# A Nanobody on a Sigma Factor: Side Chains at a Lysine-Rich Helical Site

The target is a sigma factor, or perhaps one domain of it; sigma factors guide bacterial RNA polymerase to its promoters. Every structure and every binding effect described here is computed, and none has been measured.

Target sequence: MSNIESLEKFLKDYSCIDCKIRNLELEIEEFESTLITGVDTSREAISKTYKISSTVEDSTIRKEKLEKELNHLRFMKKKMDNVQSCLNEKEKTLLNIFMGISCNSGAAIKYNVTEQTICTWKRKLLIKISNLVYFKESLKIS

The binder is a nanobody, the single variable domain of a heavy-chain-only antibody. Its residues are numbered sequentially along the chain shown, not by an antibody scheme.

Starting binder sequence: DVQLVESGGGLVQPGGSLRLSCAASESLASIDEMAWYRQGPGEQRELVAVIDNKRETDYADSVKGRFTISRDNAKNMVYLLMSNLRPEDTAVYYCNRDGYPPWGQGTQVTVSS

Co-folded model of the target and the binder:
């Protein structure tokens, strides 16, 4: 169930995914500006390359981590945007609950079913989305 | 959408048995999950049982061991075999593919001595 847990965590933040992506882009832009300023200062201390090289190397590694996270968020957003085209209206309503936009009791009233039924529907939807998002390359069609 | 017609309800004594039937207007072979729901007087619908296209089943805790859902794709039928019925099983029973409106008319089951 680790894929299920990871998906639940991601879905909680999915409604804000564009904002998170933009903020991460800004972090990278600010980091690049800081690095450029540090490189300009470093020109005067080229003879102390090992000290400056260690600081630049740490900064480069940190930037690479930010870029990997950004690419991951963009990839997951694209997958979830595609998954939503495959969901019916009930499933979209349930997705809103995972995203914190609505709640179990509201959906229970809308569909005139118990909250226990809503919880069952949510569990089934989460499994469906997990199977769509985490591709099984060895899936055999027989 | 698929048209679903429930039948087989009636009045039964506690401890009795009934078999509900659900006739589908389209082939069930293309439908992954079929389910039975029930709604008591003044209550919301409760999911009772579900069966998928691999005939794997799941049940509400309140009916486990007493109810059996089955499907016959060749006849486009879904069944709910209810055993050891209790007064609290009294409800209108609905067959549905996803719990999505519109609901059919349902079939009344009344368990009374």
């Amino acid at each position: 169930m680790s894929n299920i847990e990871s998906l639940e965590k991601f879905l909680k933040d999915y409604s804000c995914i564009d904002c998170k992506i933009r903020n991460l882009e800004l972090e990278i832009e600010e980091f690049e500006s800081t690095l450029i300023t540090g490189v300009d200062t470093s020109r005067e201390a080229i003879s102390k390359t090992y000290k400056i090289s260690s600081t630049v190397e740490d900064s480069t590694i940190r930037k690479e981590k930010l870029e990997k996270e950004l690419n991951h968020l963009r990839f997951m957003k694209k997958k979830m945007d595609n998954v939503q085209s495959c969901l019916n209206e009930k499933e979209k309503t349930l997705l809103n609950i995972f995203m914190g936009i609505s709640c179990n009791s509201g959906a229970a009233i809308k569909y005139n079913v118990t909250e226990q039924t809503i919880c069952t529907w949510k569990r089934k939807l989460l499994i469906k989305i997990s199977n769509l998002v985490y591709f099984k390359e060895s899936l055999k069609i027989s | 959408d698929v048209q679903l017609v429930e039948s087989g309800g009636g009045l039964v004594q506690p401890g009795g048995s009934l078999r509900l039937s659900c006739a589908a207007s389209e082939s069930l072979a293309s439908i992954d999950e079929m389910a039975w729901y029930r709604q008591g007087p003044g209550e919301q619908r409760e999911l009772v049982a579900v069966i998928d296209n691999k005939r794997e089943t799941d049940y509400a805790d309140s009916v486990k061991g007493r109810f059996t859902i089955s499907r016959d794709n060749a006849k486009n039928m879904v069944y709910l075999l209810m055993s050891n019925l209790r007064p609290e099983d009294t409800a209108v029973y609905y067959c549905n593919r996803d719990g999505y409106p519109p609901w059919g008319q349902g079939t009344q089951v009344t368990v009374s001595s």

The site poses a mixed chemical problem. Its helices present positive charge at Lys90, Arg123 and Lys124, beside the broad aromatic faces of Tyr111 and Trp121. A neighboring loop, Asn112 to Thr114, offers polar backbone. A binder must therefore answer charge, cover aromatic surface and satisfy hydrogen bonds together. In the starting model, the nanobody's framework residues Tyr37, Gln44, Arg45 and Leu47 meet Trp121, the loop, Thr117 and Thr120. Glu33 in CDR1 pairs with Lys124, while Asp98 and Tyr100 in CDR3 sit near Lys90. Each mutant below is compared with the working design, the best binder so far.

1. The first mutation is R55G, in CDR2. Arg55 of the binder has no steady contact with the target. R55G in the binder: likely on par with the working design, which stays unchanged. Gly55 touches nothing on the target either, so removing this long, charged side chain probably costs little because it was not being used.

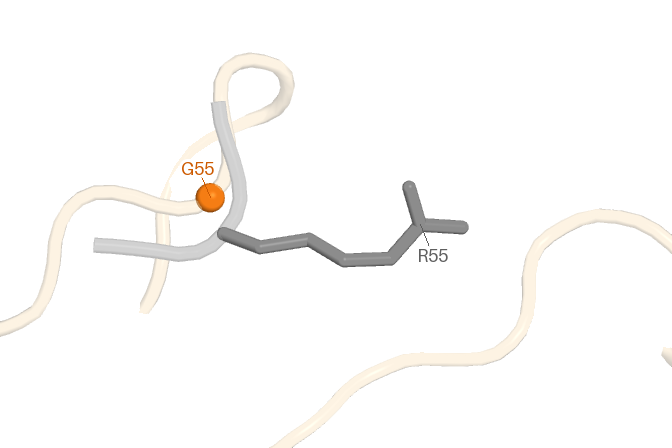
The binder mutation R55G, with the old side chain gray and the new residue orange; no target residue is close enough to be drawn. These views use one predicted model apiece and draw its polar contacts as dashes; some don't hold up in repeat predictions, and the text doesn't count them.

2. The next mutant combines two CDR3 mutations, G99L and Y100V. Gly99 only grazes target Lys90 and Trp121, while Tyr100 rests against Lys90. Together, G99L and Y100V are expected to weaken binding, and the working design is kept. Neither new side chain is placed with confidence. Valine is smaller than tyrosine and may cover Lys90 less well, but the pair cannot show which mutation does the harm.

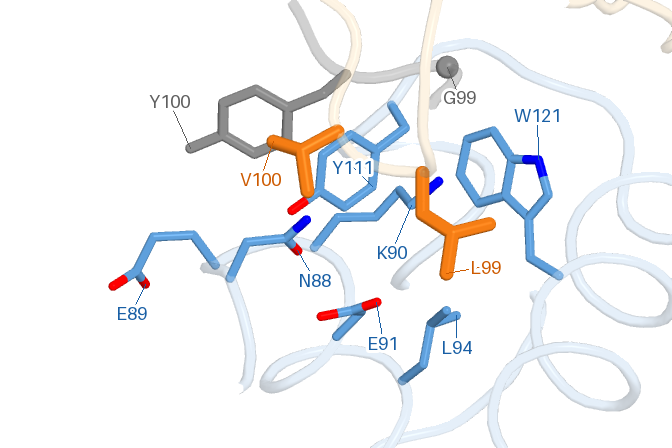
G99L and Y100V laid onto the earlier design's pose, near target residues Lys90, Tyr111 and Trp121.

3. E33Y changes CDR1. Glu33 lies against target Lys124 and forms a salt bridge with it. Predicted effect on affinity of E33Y: detrimental, so glutamate stays. The model gives Tyr33 no reliable position. Tyrosine brings bulk and an aromatic ring but no negative charge, so the likely loss is the charge pairing with the lysine.

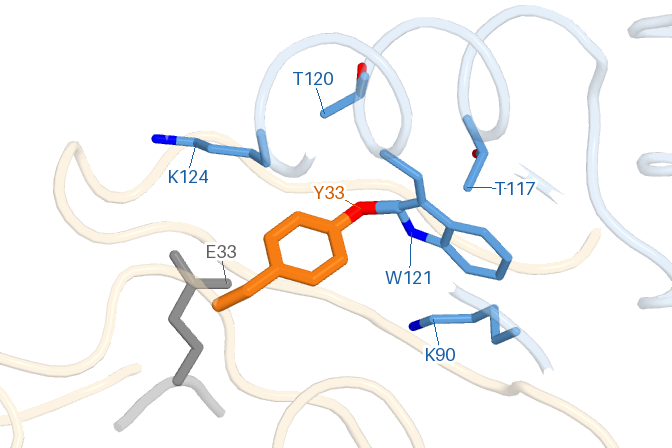
The binder mutation E33Y, with target residues including Trp121 and Lys124.

4. V50L lengthens a greasy side chain in CDR2. Val50 makes only slight contact with target Lys124. V50L in the binder: likely a better binder than the working design, so Leu50 is carried forward. The new side chain now rests against Lys124. The larger leucine probably gains contact with the carbon-rich part of the lysine side chain.

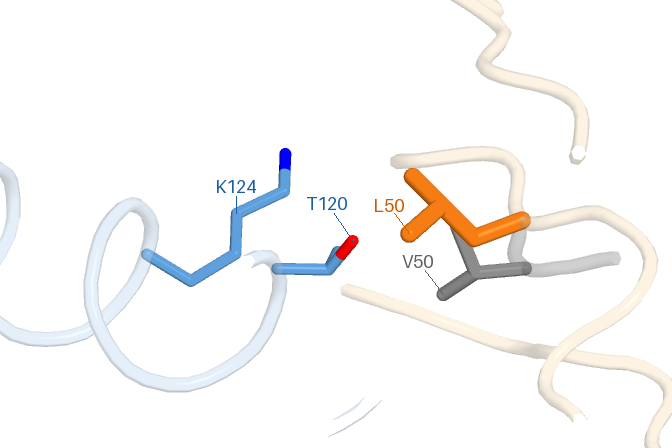
The binder mutation V50L beside target residues Thr120 and Lys124.

5. E33Q returns to CDR1 with a subtler swap: glutamine is close to glutamate in size but carries no charge. Glu33 still holds its salt bridge with target Lys124. E33Q is expected to weaken binding, and it is not kept. Gln33 makes only marginal contact with Lys124, and binder Arg45 also loses its contact with target Val113. Since size hardly changes, the missing negative charge is the likeliest cause.

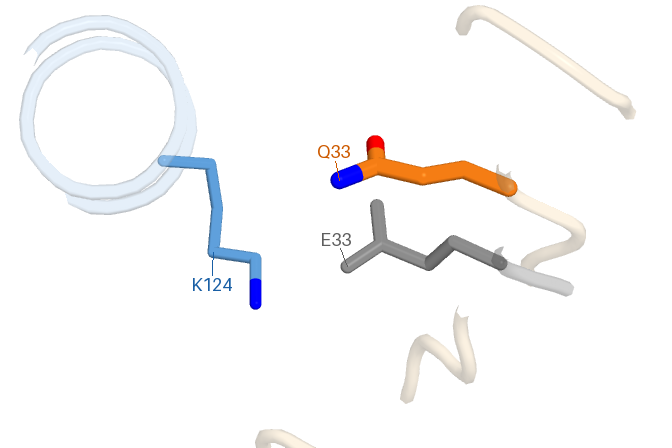
The binder mutation E33Q facing target Lys124.

6. The next mutant pairs E33V in CDR1 with G99F in CDR3. Glu33 supplies the salt bridge to target Lys124, and Gly99 lightly touches Lys90 and Trp121. Predicted effect on affinity of E33V with G99F: strongly detrimental; the working design stands. Neither new side chain has a dependable modelled position. Valine cannot replace glutamate's charge, which may explain part of the loss, but the share due to Phe99 is unknown.

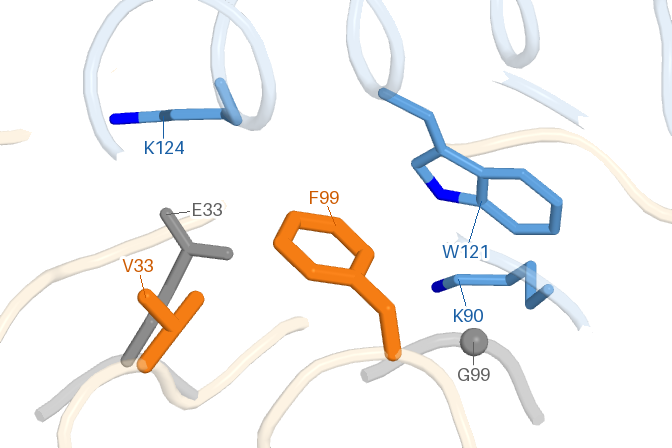
E33V and G99F laid onto the earlier design's pose, near target residues Lys90, Trp121 and Lys124.

7. D58S alters the far end of CDR2. Asp58 forms a salt bridge with target Arg123. D58S in the binder: likely a much poorer binder than the working design, so aspartate remains. Ser58 is not confidently placed against the target. Serine is polar but uncharged, so it cannot restore the ionic partner that Arg123 has lost, which is probably the main cost.

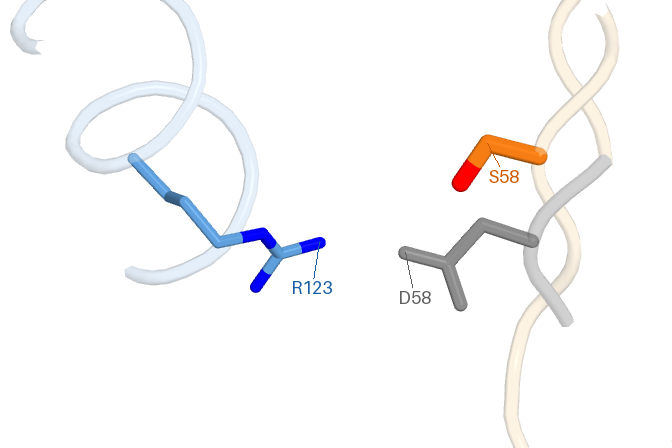
The binder mutation D58S beside target Arg123.

8. This mutant joins two CDR2 mutations, L50S and R55G. Leu50 lies against target Lys124; Arg55 again has no steady partner. Together, L50S and R55G are expected to improve binding, and both are carried forward. Ser50 hydrogen-bonds to Lys124, while Gly55 still touches nothing. Elsewhere, binder Asp98 gains a salt bridge with target Lys90, and Tyr100 loses contact with Tyr111. A polar partner for the lysine may help, although the two mutations share the credit.

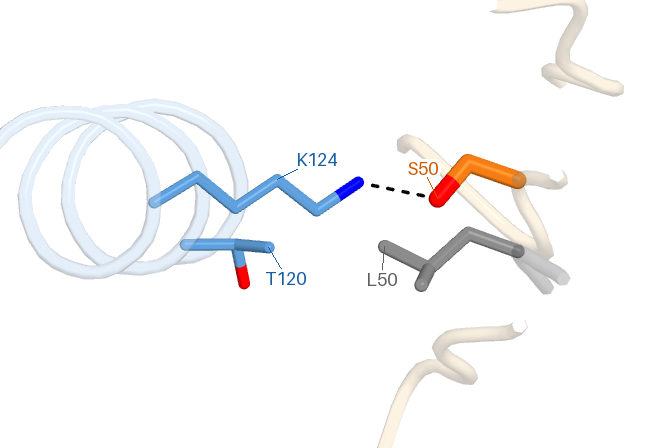
The L50S part of the double mutant, beside target residues Thr120 and Lys124.

9. D98A and G99L now change CDR3 together. Asp98 binds target Lys90 through both a backbone hydrogen bond and a salt bridge, and Gly99 brushes Trp121. Predicted effect on affinity of D98A with G99L: detrimental; neither is kept. Ala98 makes a backbone hydrogen bond to Trp121 instead, Leu99 covers Trp121 and Lys124, and Tyr100 reaches Lys90 and Glu91. Ser50, however, loses its hydrogen bond to Lys124. The added contact seemingly does not repay the lost polar and ionic ones, but the two mutations are not separated.

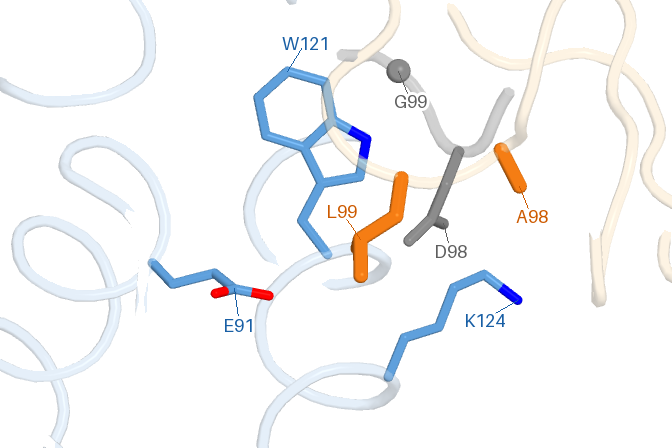
D98A and G99L, with the old binder laid onto the new pose, near target residues Glu91, Trp121 and Lys124.

10. G99N and Y100F form another CDR3 pair. Gly99 slightly touches target Trp121, and Tyr100 currently has no steady contact. G99N with Y100F in the binder: likely a poorer binder than the working design, which is retained. Asn99 lies against Trp121 and makes a backbone hydrogen bond to Lys90, and Phe100 also rests on Lys90. Meanwhile Asp98 loses both its backbone hydrogen bond and its salt bridge to that lysine. The lost charge pairing may matter most, though neither mutation can be blamed alone.

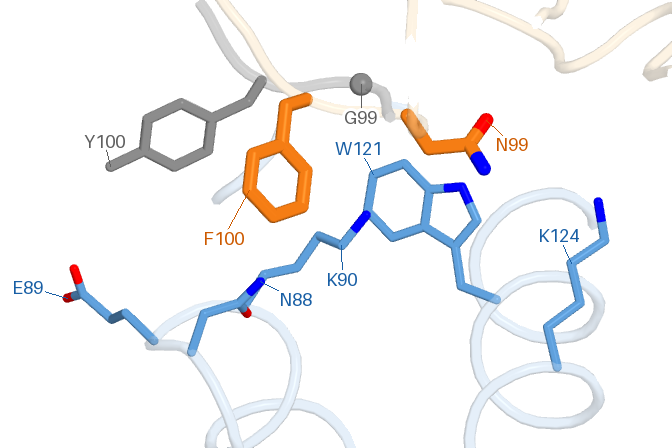
G99N and Y100F near target residues Lys90, Trp121 and Lys124.

11. Y100L tests position 100 of CDR3 by itself. Tyr100 still has no steady target contact. Y100L is expected to improve binding, and Leu100 joins the working design. It rests against target Lys90 and Tyr111. Asp98 gives up its salt bridge with Lys90 but keeps its backbone hydrogen bond. The gain probably comes from the compact, greasy leucine covering apolar surface that the tyrosine was leaving open.

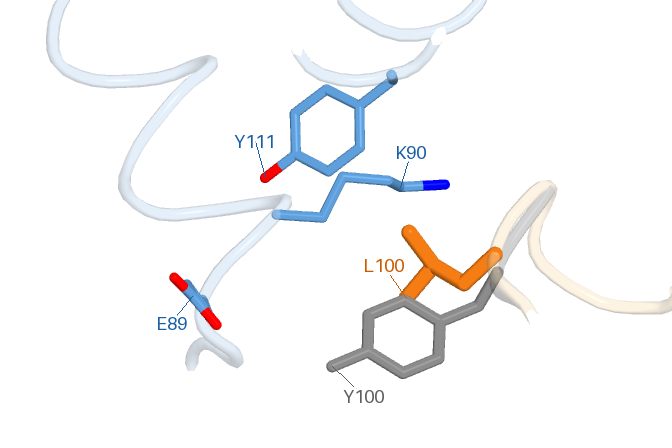
The binder mutation Y100L beside target residues Lys90 and Tyr111.

12. G99L is now tried alone in CDR3. Gly99 makes only a light touch on target Trp121. Predicted effect on affinity of G99L: strongly detrimental, so glycine stays. Yet Leu99 lies squarely against Trp121, and no other contact is reported lost. The contacts do not explain this result. A strain in the loop is possible, since glycine is the most flexible residue, but the model does not show it.

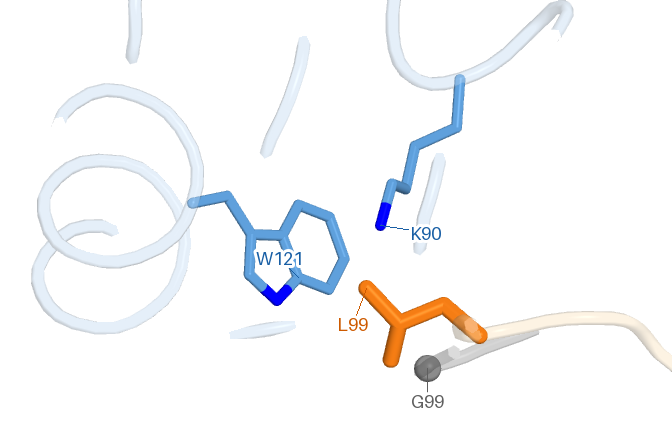
The binder mutation G99L, with target residues Lys90 and Trp121.

13. S50D puts a negative charge into CDR2. Ser50 hydrogen-bonds to target Lys124. S50D in the binder: likely on par with the working design, so serine is kept. Asp50 forms a salt bridge with Lys124 in place of the hydrogen bond. One favorable polar contact replaces another, and Glu33 already offers this lysine a negative charge, which may be why a second adds little.

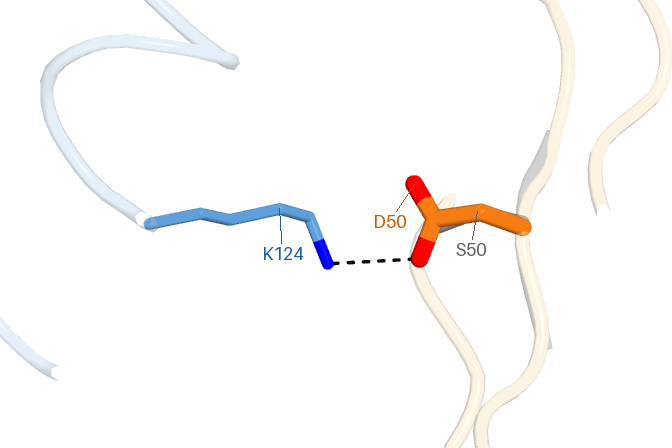
The binder mutation S50D facing target Lys124.

14. D32E lengthens an acidic side chain in CDR1. Asp32 has no steady contact with the target. D32E is expected to leave binding as is, and the working design does not change. Glu32 finds no target partner either. The mutation preserves the charge and adds only a little length, so a neutral result fits a position that seems to lie outside the interface.

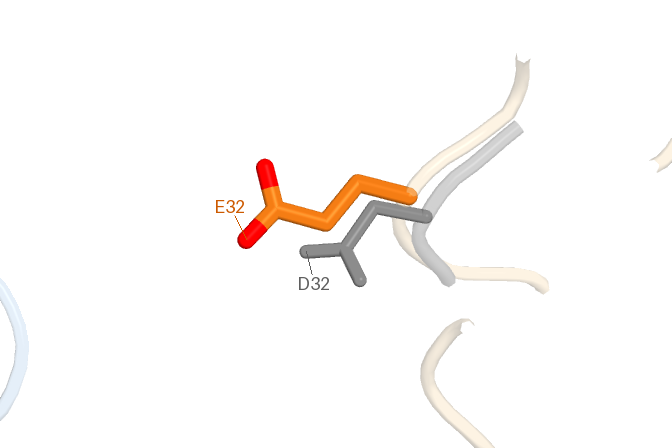
The binder mutation D32E; no target residue is close enough to be drawn.

15. G99F places an aromatic ring in CDR3. Gly99 touches target Trp121 only lightly. Predicted effect on affinity of G99F: strongly detrimental, and it is dropped. Phe99 covers Lys90 and Trp121 and makes a backbone hydrogen bond to Lys90; binder Asp58 also gains a salt bridge with Lys124. In exchange, Asp98 loses its backbone hydrogen bond and Leu100 loses both Lys90 and Tyr111. The bulky ring probably displaces its neighbors' contacts.

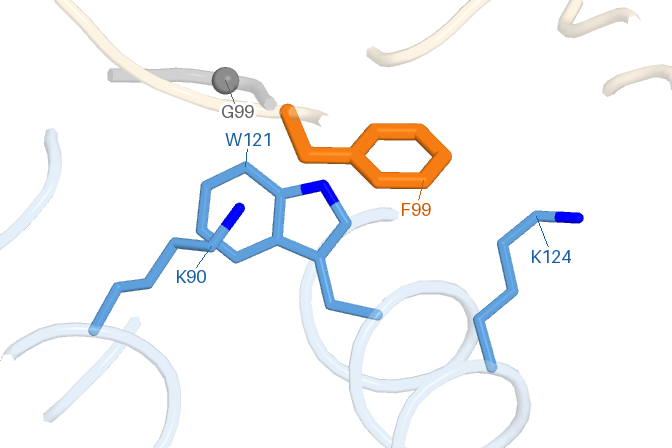
G99F, with the old binder laid onto the new pose, near target residues Lys90, Trp121 and Lys124.

16. L100R replaces a greasy CDR3 side chain with a long, positive one. Leu100 rests against target Lys90 and Tyr111. L100R in the binder: likely a poorer binder than the working design, so leucine remains. Arg100 still touches both residues and adds Asn88. More contact is not better here, probably because arginine brings positive charge close to the positive Lys90.

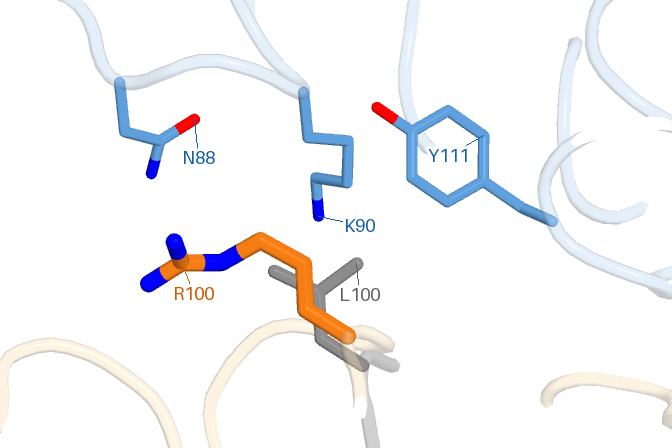
The binder mutation L100R beside target residues Asn88, Lys90 and Tyr111.

17. G99N gives CDR3 a modest polar side chain, this time without a partner mutation. Gly99 has its usual slight contact with target Trp121. G99N is expected to weaken binding, and glycine is kept. Asn99 makes a backbone hydrogen bond to Lys90, but Asp98 loses its own, and Leu100 no longer touches Tyr111. The new hydrogen bond merely stands in for the old one, while apolar contact is lost, a likely reason for the decline.

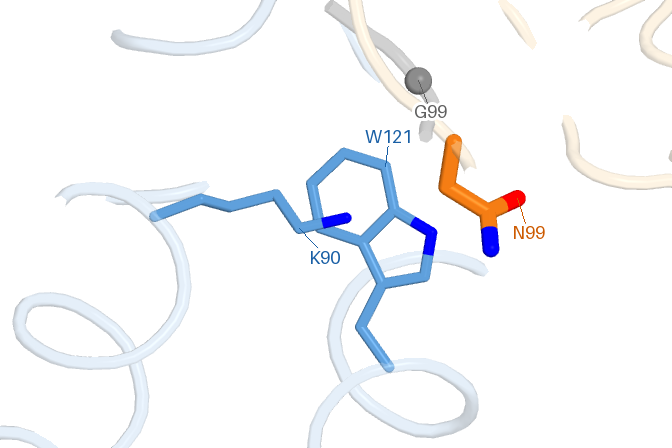
The binder mutation G99N near target residues Lys90 and Trp121.

The overall best is the working design that came out of Y100L. It differs from the start by V50S, R55G and Y100L, and is predicted to bind far better, though its modelled interface is only moderately confident.

Final binder sequence: DVQLVESGGGLVQPGGSLRLSCAASESLASIDEMAWYRQGPGEQRELVASIDNKGETDYADSVKGRFTISRDNAKNMVYLLMSNLRPEDTAVYYCNRDGLPPWGQGTQVTVSS

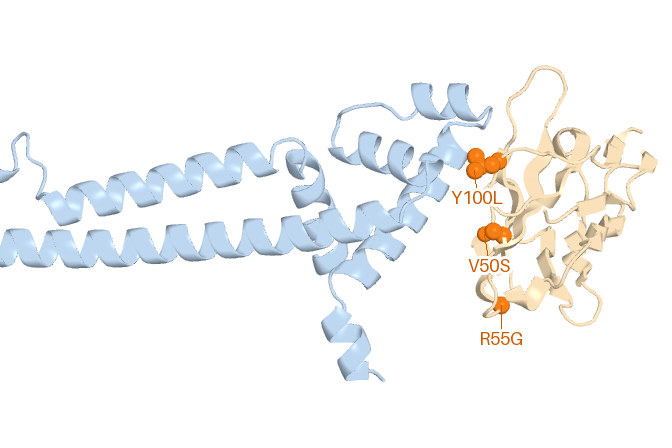
The whole final complex, with the target pale blue, the binder pale orange, and the side chains that differ from the start shown as orange spheres.

What does this target want from a binder? Above all, the predictions favor negative charge where the target is positive. Glutamate at position 33 answers Lys124, and its tyrosine and glutamine replacements both look weaker; valine does too, though it was tested alongside G99F. Aspartate at position 58 answers Arg123, and serine there is predicted to be much worse.

Position 50 also faces Lys124, but is more accommodating. Leucine is favored over valine, serine over leucine (in company with R55G), and aspartate matches serine. A side chain that truly engages the lysine seems to be what counts.

In CDR3, position 100 favors leucine, which covers Lys90 and Tyr111; it is preferred to tyrosine, and arginine is best avoided beside Lys90. Position 99 favors glycine: leucine, phenylalanine and asparagine all look worse on their own, even when they add contacts. Asp98 is worth keeping for its backbone hydrogen bond to Lys90, but its side chain was changed only together with position 99, so its own importance stays uncertain.

Tyr37, Gln44, Arg45 and Leu47 carry the framework side of the modelled interface, from Trp121 across the loop to Thr117 and Thr120. They were never mutated, so keeping them is a cautious choice, not a tested one. Positions 32 and 55 touch nothing and tolerate the changes tried. The broader lesson is to match charge and shape without disturbing neighboring contacts, because a larger contact surface alone does not predict a better binder.